# Shaping a nanobody against the phenol 2-monooxygenase P2 subunit

The starting design is a 117-residue nanobody set against the P2 subunit of Pseudomonas phenol 2-monooxygenase. Every structure and binding effect here is computed, not measured.

Target: MSLVFIVLQDNDNARYLVEGIVEDNPQAKVLHQPALIRIEAENRLEIRRDTMEEKFGRTWDVQEMLVDVITIGGNVDEDEERFVLEWKN

Starting nanobody: QVQLQESGGGLVQPGGSLRLSCAASGSTVNIKSAGWYRQAPGKQREPVAISLNENYPLYAEPVKGRFTISRDNAQNKVYLQMNSLKPEDTAVYYCWLFDGSTEEISWGQGTQVTVSS

A model of the two together, with the target as the first chain:
């Protein structure tokens, strides 16, 4: 079992991120802590640009996570459509 | 409990370079992620760069290609190399760090960067 995760600042913008992440990763767990939101899943977490554009109601780019993201656990595999966290041996 | 101290700010001409340093001290420091924010007079604080882990930096669009975030986990330092500086980069620059052991965020006091001819 290899958990991947992302930790976000708990602000209004991050709530859109959480909604989009949960939609595309239905088995992910969302953990609320003081001022932080942790999202974790086994093996893989995928963040999709099209889902985020729907949630934000505008164009969205993975660089916009800069505003909210604190840290991640997993190796990043990214292209124009998605940002994926996985552990690779 | 982690305490951060920025240094390396100052006055520089347009097109010049500066390297900001952020030294972390305290109990056992374990840098999981770290980053830089800036705030210009009369403006909102904005993110500049973040090192999400050792291998994944993110940059704000205005600084891409000009700024490079790096870190030295052995010395508990985080750096921001700023090249091709512009007057609009003038701001107080703050470092922050997320400690992997305590899972807490620490903020520095800030260092002034002024880009003017």
């Amino acid at each position: 079992m290899s958990l991947v995760f992302i930790v976000l600042q708990d602000n209004d913008n991050a709530r859109y991120l959480v909604e989009g992440i949960v939609e595309d990763n239905p088995q992910a767990k969302v953990l609320h802590q003081p001022a932080l939101i942790r999202i974790e899943a086994e093996n893989r977490l995928e963040i999709r640009r099209d889902t985020m554009e729907e949630k934000f109601g505008r164009t969205w780019d993975v660089q916009e996570m800069l505003v909210d993201v604190i840290t991640i656990g997993g190796n990043v595999d990214e292209d124009e459509e998605r940002f994926v966290l996985e552990w690779k041996n | 409990q982690v305490q951060l101290q920025e240094s390396g700010g100052g006055l520089v001409q347009p097109g010049g370079s500066l390297r900001l340093s952020c030294a972390a001290s305290g109990s056992t420091v374990n840098i999981k992620s770290a980053g830089w924010y800036r705030q210009a007079p009369g403006k909102q604080r904005e993110p500049v760069a973040i090192s999400l882990n050792e291998n994944y930096p993110l940059y704000a669009e205005p600084v891409k290609g000009r700024f490079t975030i790096s870190r030295d986990n052995a010395q508990n330092k985080v750096y921001l190399q700023m090249n091709s500086l512009k007057p609009e980069d003038t701001a107080v620059y703050y470092c922050w760090l997320f400690d992997g052991s305590t899972e807490e965020i620490s903020w520095g006091q800030g260092t002034q960067v002024t880009v003017s001819s």

Numbering runs sequentially along each chain, without an antibody scheme. The nanobody's CDR1 and CDR3 meet the target's strand at Ile70 and Thr71. CDR2 stretches from the target's helical Gln63 and Leu66, past Val69 and Ile72, to Val76, Glu78 and Phe83, with framework residues adding support.

Each trial mutates the incumbent, the best nanobody so far, and is compared with it.

## Trial 1

Would I regret ordering p.Ser33Asn with p.Leu52Ile?

Prediction: Probably; binding gets worse.

In CDR1, Ser33 hydrogen-bonds to the backbone of target Ile70, while CDR2's Leu52 packs against target Val69 and Ile72. The variant has no reliable pose, so its contacts are unknown. A longer amide or shifted branch may fit poorly.

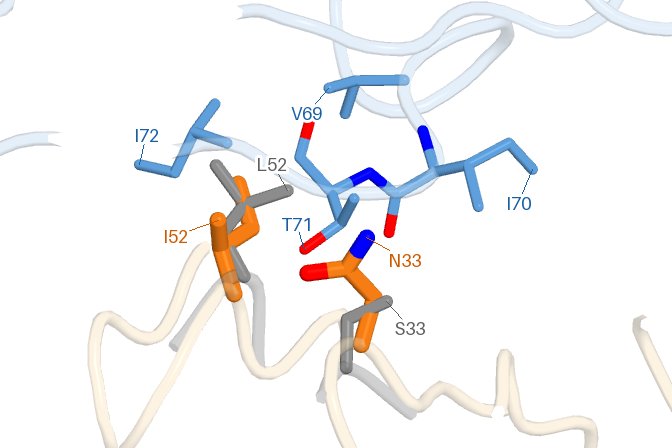
p.Ser33Asn and p.Leu52Ile overlaid on the earlier pose near Val69 to Ile72, with old side chains gray, new ones orange and target residues blue. Here and below, any dashes link polar atoms that lie close in one sampled model; only those that persist from model to model count as bonds in the text.

## Trial 2

How do p.Leu52Thr and p.Phe98Tyr alter the interaction?

Prediction: It is greatly diminished.

Threonine shortens Leu52's hydrophobic reach, and tyrosine adds a hydroxyl to the CDR3 ring resting on target Ile70 and Thr71. No convincing pose emerges, and the effects cannot be separated.

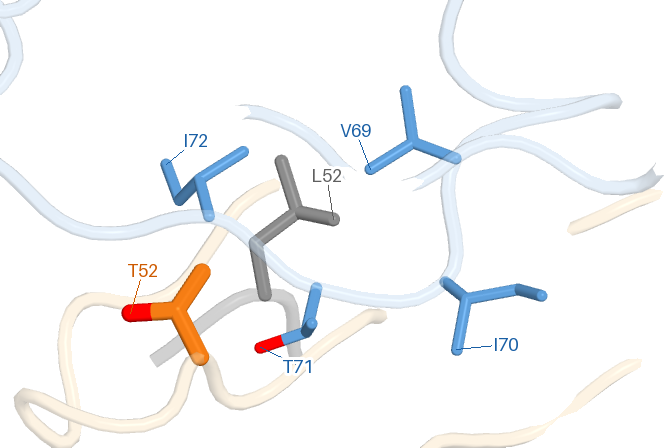
p.Leu52Thr beside target Val69 to Ile72.

## Trial 3

Does the p.Ile50Pro, p.Leu52Asn and p.Tyr59Phe variant bind less well than the incumbent?

Prediction: No, about as well.

In CDR2, Ile50 covers target Leu66, Val69 and Ile70, and Tyr59's backbone hydrogen-bonds to target Gln63. The variant sits differently, with no mutated residue keeping steady contact, so the tie says little about the original pose. The incumbent stays.

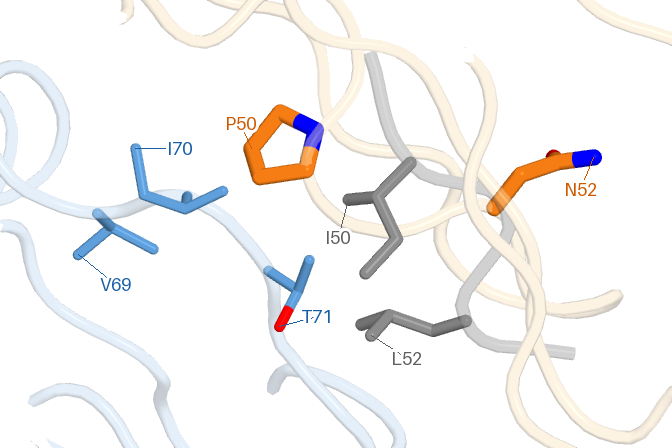
p.Ile50Pro and p.Leu52Asn near target Val69 to Thr71, with the old binder overlaid on the new pose.

## Trial 4

What is the binding outcome of p.Ser33Gly, p.Leu52Val and p.Tyr56Trp?

Prediction: Severely impaired binding.

CDR2's Tyr56 lies against target Val76 and Phe83 and hydrogen-bonds to Glu78. Tryptophan is bulkier and lacks its hydroxyl, while the other mutations trim contacting side chains. Any could contribute, and the pose is uncertain.

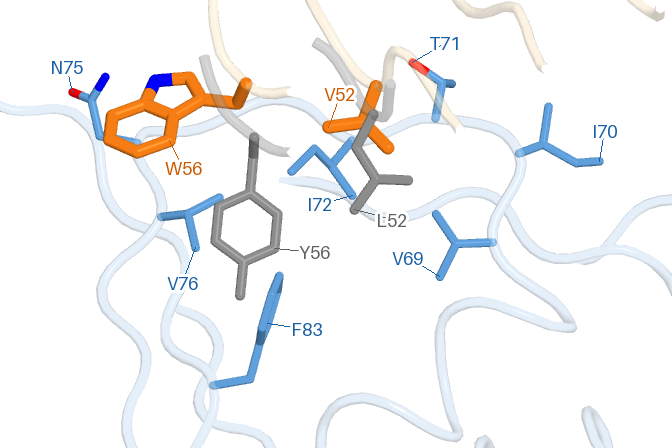
p.Leu52Val and p.Tyr56Trp among target Val69, Ile72, Val76 and Phe83.

## Trial 5

Are p.Ile50Leu, p.Tyr56Ser and p.Phe98Tyr together a help, a hindrance or neither?

Prediction: A hindrance.

Leucine reshapes the side chain facing target Leu66. Serine keeps a hydroxyl at 56 but is probably too short to replace tyrosine's contacts. Without a dependable pose, that remains inference.

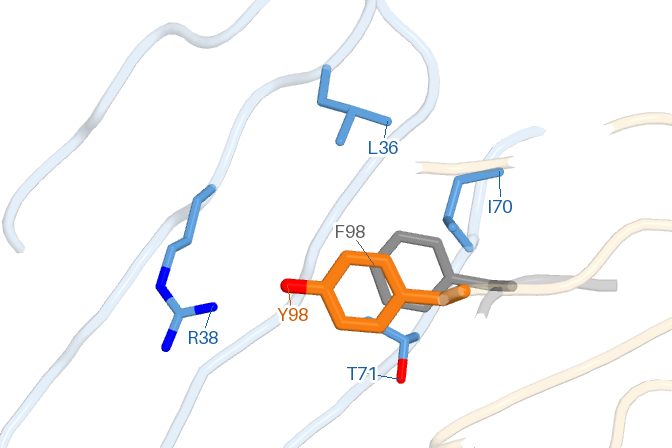
p.Phe98Tyr with target Leu36, Arg38, Ile70 and Thr71.

## Trial 6

Would dropping the p.Leu58Ile and p.Phe98Ser variant mean missing a better binder?

Prediction: No, binding declines sharply.

CDR2's Leu58 leans on target Gln63 and Leu66. Isoleucine moves its branch, while serine removes the ring covering target Ile70, plausibly the larger loss. The variant cannot be placed confidently.

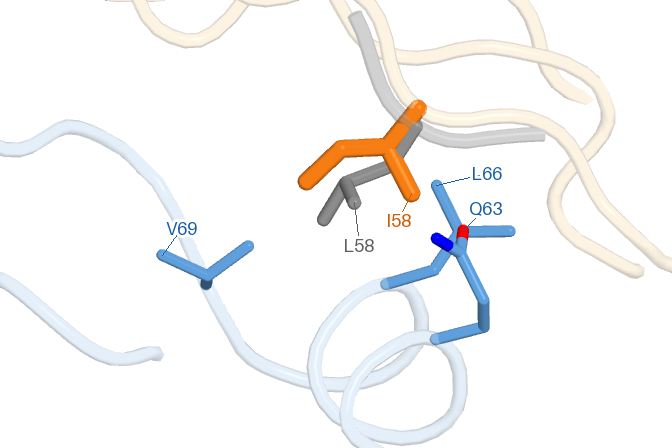
p.Leu58Ile overlaid on the earlier pose near target Gln63, Leu66 and Val69.

## Trial 7

Is p.Leu52Met with p.Phe98Tyr an order I'd regret?

Prediction: Probably; binding weakens.

Methionine is hydrophobic but more flexible than leucine, and may settle less well against target Val69 and Ile72. The pose is unresolved, and tyrosine's share is unknown.

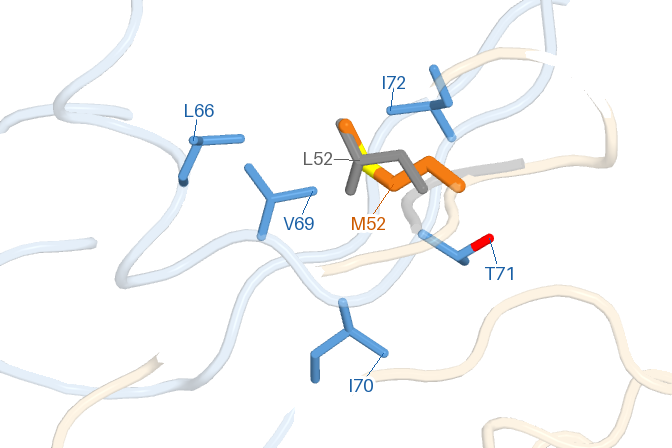
p.Leu52Met near target Leu66, Val69 and Ile72.

## Trial 8

What do p.Lys32Arg, p.Ser33Thr and p.Ser101Asn do to the interaction?

Prediction: They enhance it.

In CDR1, Arg32 keeps lysine's packing on target Thr71 but loses its hydrogen bond to Ile72's backbone. Thr33 trades serine's bond to the target's Ile70 backbone for one to Thr71, and packs against both residues, perhaps helped by its extra methyl. CDR3's position 101 makes no stable contact before or after. All three mutations carry forward, with credit unassigned.

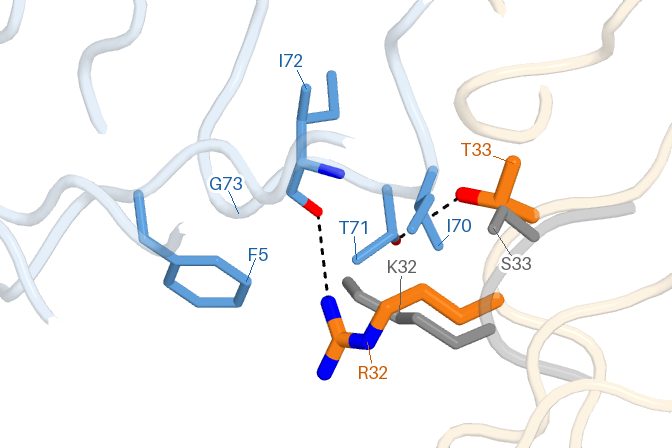
p.Lys32Arg and p.Ser33Thr near target Phe5 and Ile70 to Gly73.

## Trial 9

Does the p.Tyr56Phe, p.Leu58Met and p.Tyr59Asp variant bind less well than the incumbent?

Prediction: Yes, far less well.

Phenylalanine lacks the hydroxyl that can bond to target Glu78. Methionine and aspartate also alter the stretch facing target Gln63, so the hydroxyl's role is not isolated. No trustworthy pose appears.

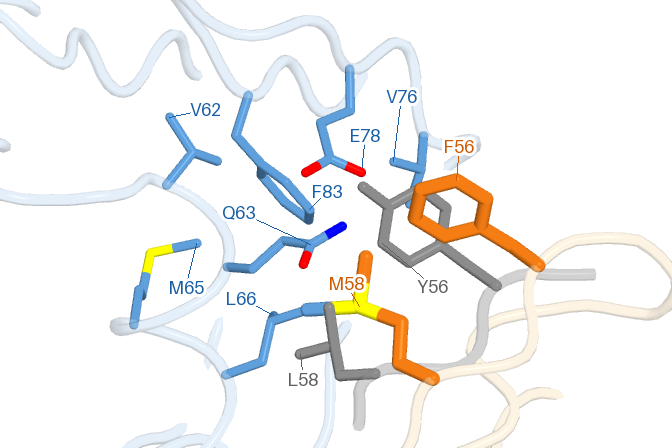
p.Tyr56Phe and p.Leu58Met near target Gln63, Leu66, Glu78 and Phe83.

## Trial 10

How would you characterise binding with p.Tyr56Asn and p.Phe98Tyr?

Prediction: Heavily impaired.

Asparagine can donate hydrogen bonds, but offers no ring for target Val76 and Phe83. That may matter, though the variant's placement is unclear.

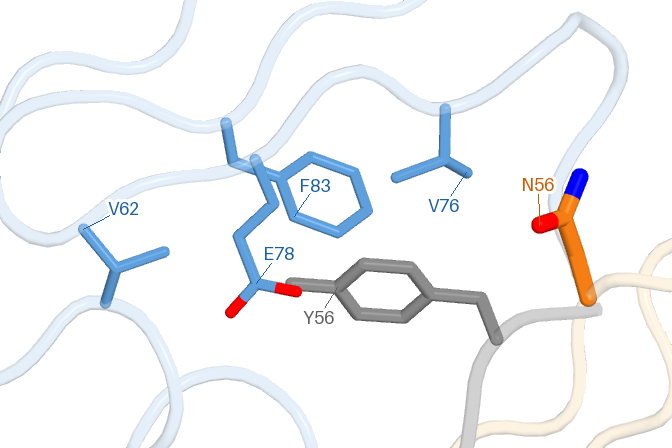
p.Tyr56Asn facing target Val76, Glu78 and Phe83.

## Trial 11

What's the verdict on p.Leu52Phe with p.Asn101Glu: help, hindrance or neither?

Prediction: A major hindrance.

A rigid ring may crowd target Val69 and Ile72 where leucine fits. Glutamate adds charge at a position that had no lasting contact. The model finds no firm pose to distinguish these effects.

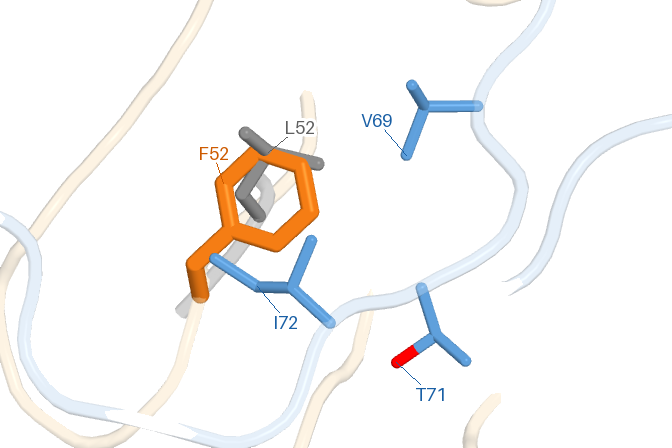
p.Leu52Phe beside target Val69, Thr71 and Ile72.

## Trial 12

If I drop the p.Tyr56Val and p.Phe98Asn variant, do I miss a better binder?

Prediction: No, binding falls steeply.

Both rings disappear, one from the target's Val76 and Phe83, the other from its Ile70 and Thr71. Smaller replacements probably cover these surfaces poorly, though no reliable pose shows it.

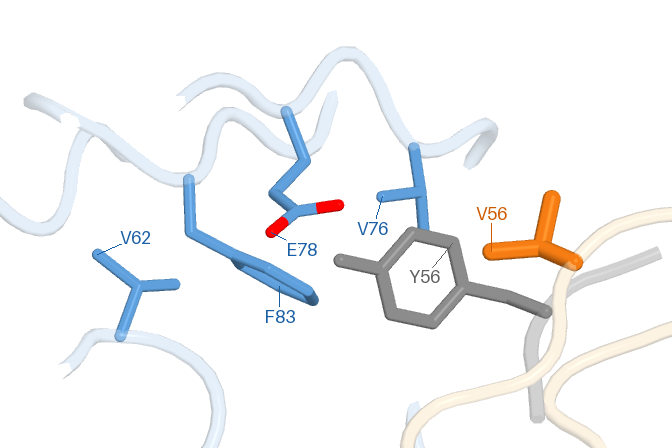
p.Tyr56Val near target Val76, Glu78 and Phe83.

## Trial 13

Would I regret ordering p.Asn53Thr with p.Phe98Tyr?

Prediction: No, binding improves.

CDR2's Asn53 only grazes target Ile72, Gly74 and Val76, whereas threonine packs against Ile72, plausibly through its methyl. Tyr98 keeps phenylalanine's contacts, and the binder's Leu52 gains packing on target Thr71. Both mutations carry forward. Tyr98's earlier losses may therefore reflect its companions, though its own benefit is unproven.

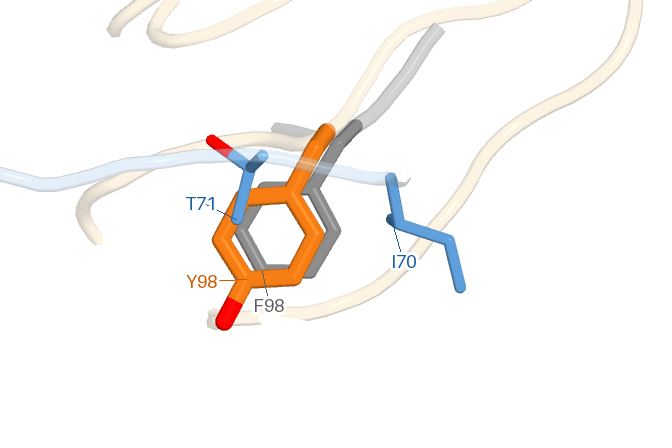
p.Phe98Tyr against target Ile70 and Thr71.

## Trial 14

How is the interaction altered by p.Thr33Ser and p.Thr53Ser?

Prediction: It is diminished.

Each mutation removes a methyl. Ser33 keeps the hydrogen bond to target Thr71 and adds one to Ile70's backbone, but stops packing on Ile70. Ser53 merely brushes target Ile72. The binder's Ile50 regains contact with target Val69, yet the lost packing seems to outweigh these gains.

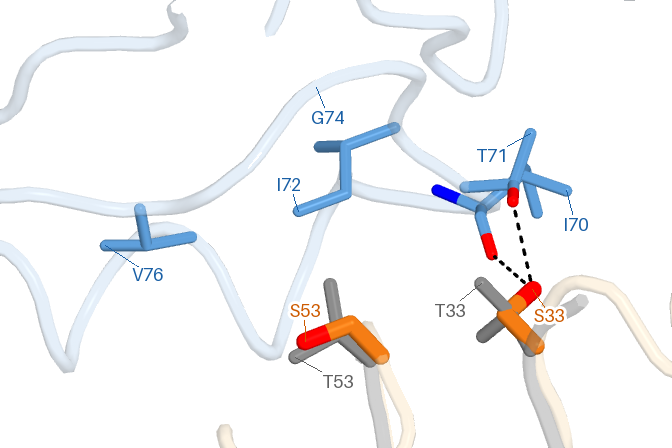
p.Thr33Ser and p.Thr53Ser near target Ile70, Thr71 and Ile72.

## Trial 15

Does the p.Ile50Trp and p.Tyr98Val variant bind less well than the incumbent?

Prediction: Yes, much less well.

Tryptophan may be too large for Ile50's spot against target Leu66, and valine too small to replace the ring over target Ile70 and Thr71. The pose is too uncertain to tell.

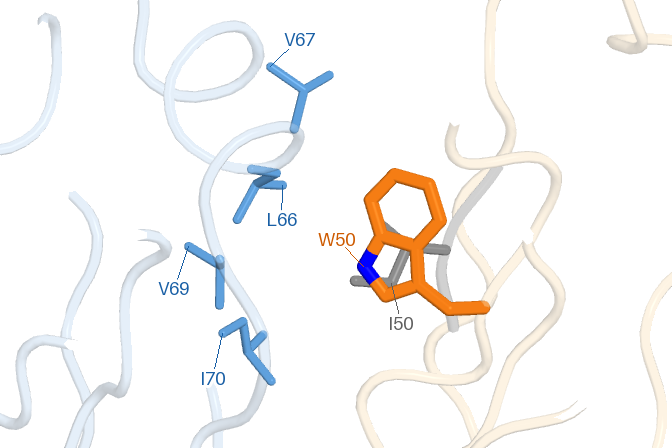
p.Ile50Trp near target Leu66, Val67, Val69 and Ile70.

## Trial 16

What binding outcome follows from p.Thr28Gly with p.Pro57Ser?

Prediction: Improved binding.

CDR1's position 28 has no steady target contact either way, and CDR2's position 57 still only skims target Gln63. Elsewhere, binder Ile50 picks up target Val69 and Leu58 picks up target Met65, while Leu52 loses target Thr71. Direct contacts don't explain the gain, although looser loops might let neighbours resettle. Both mutations carry forward.

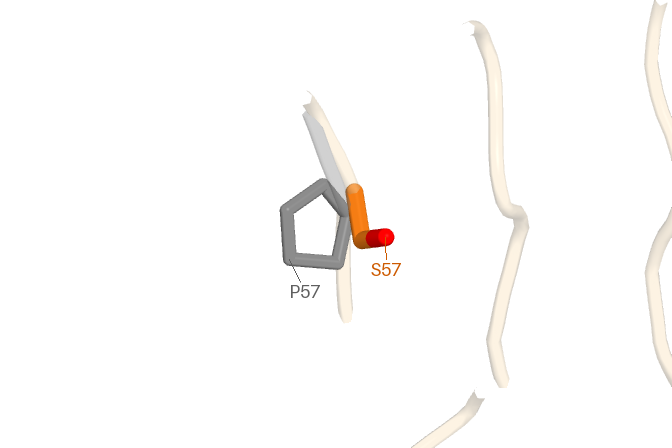
p.Pro57Ser, with no target residue close enough to be drawn.

## What this target wants

The best design combines p.Thr28Gly, p.Lys32Arg, p.Ser33Thr, p.Asn53Thr, p.Pro57Ser, p.Phe98Tyr and p.Ser101Asn. It is predicted to bind far better than the start, with moderate confidence in its interface.

Final nanobody: QVQLQESGGGLVQPGGSLRLSCAASGSGVNIRTAGWYRQAPGKQREPVAISLTENYSLYAEPVKGRFTISRDNAQNKVYLQMNSLKPEDTAVYYCWLYDGNTEEISWGQGTQVTVSS

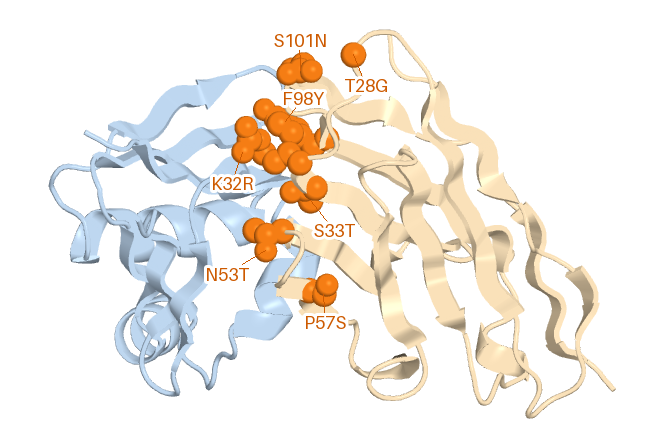
The final complex, with the target pale blue, the binder pale orange and side chains that differ from the start as orange spheres.

The predictions favor close packing along the target's strand. Binder Trp96, Ile105 and an aromatic residue at 98 cover target Ile70. Arg32 rests on target Phe5 and Thr71, while threonines at 33 and 53, preferred as a pair over serines, meet target Thr71 and Ile72.

They also favor medium-sized aliphatic side chains at binder positions 50, 52 and 58, against target Leu66, Val69, Ile72 and Met65. Tyr56 supplies a ring for target Val76 and Phe83 and a hydroxyl for Glu78. At the edges, binder Tyr37 hydrogen-bonds to target Gln9, Pro47 packs on target Leu66 and Val67, and Tyr59's backbone and Lys64 hold target Gln63.

The predictions discourage replacing Tyr56, removing the ring at 98, or putting bulky aromatics at 50 or 52. Even conservative swaps of Leu52 fare poorly, and its only neutral variant adopts another pose. Because every trial combines mutations, these preferences remain inferences.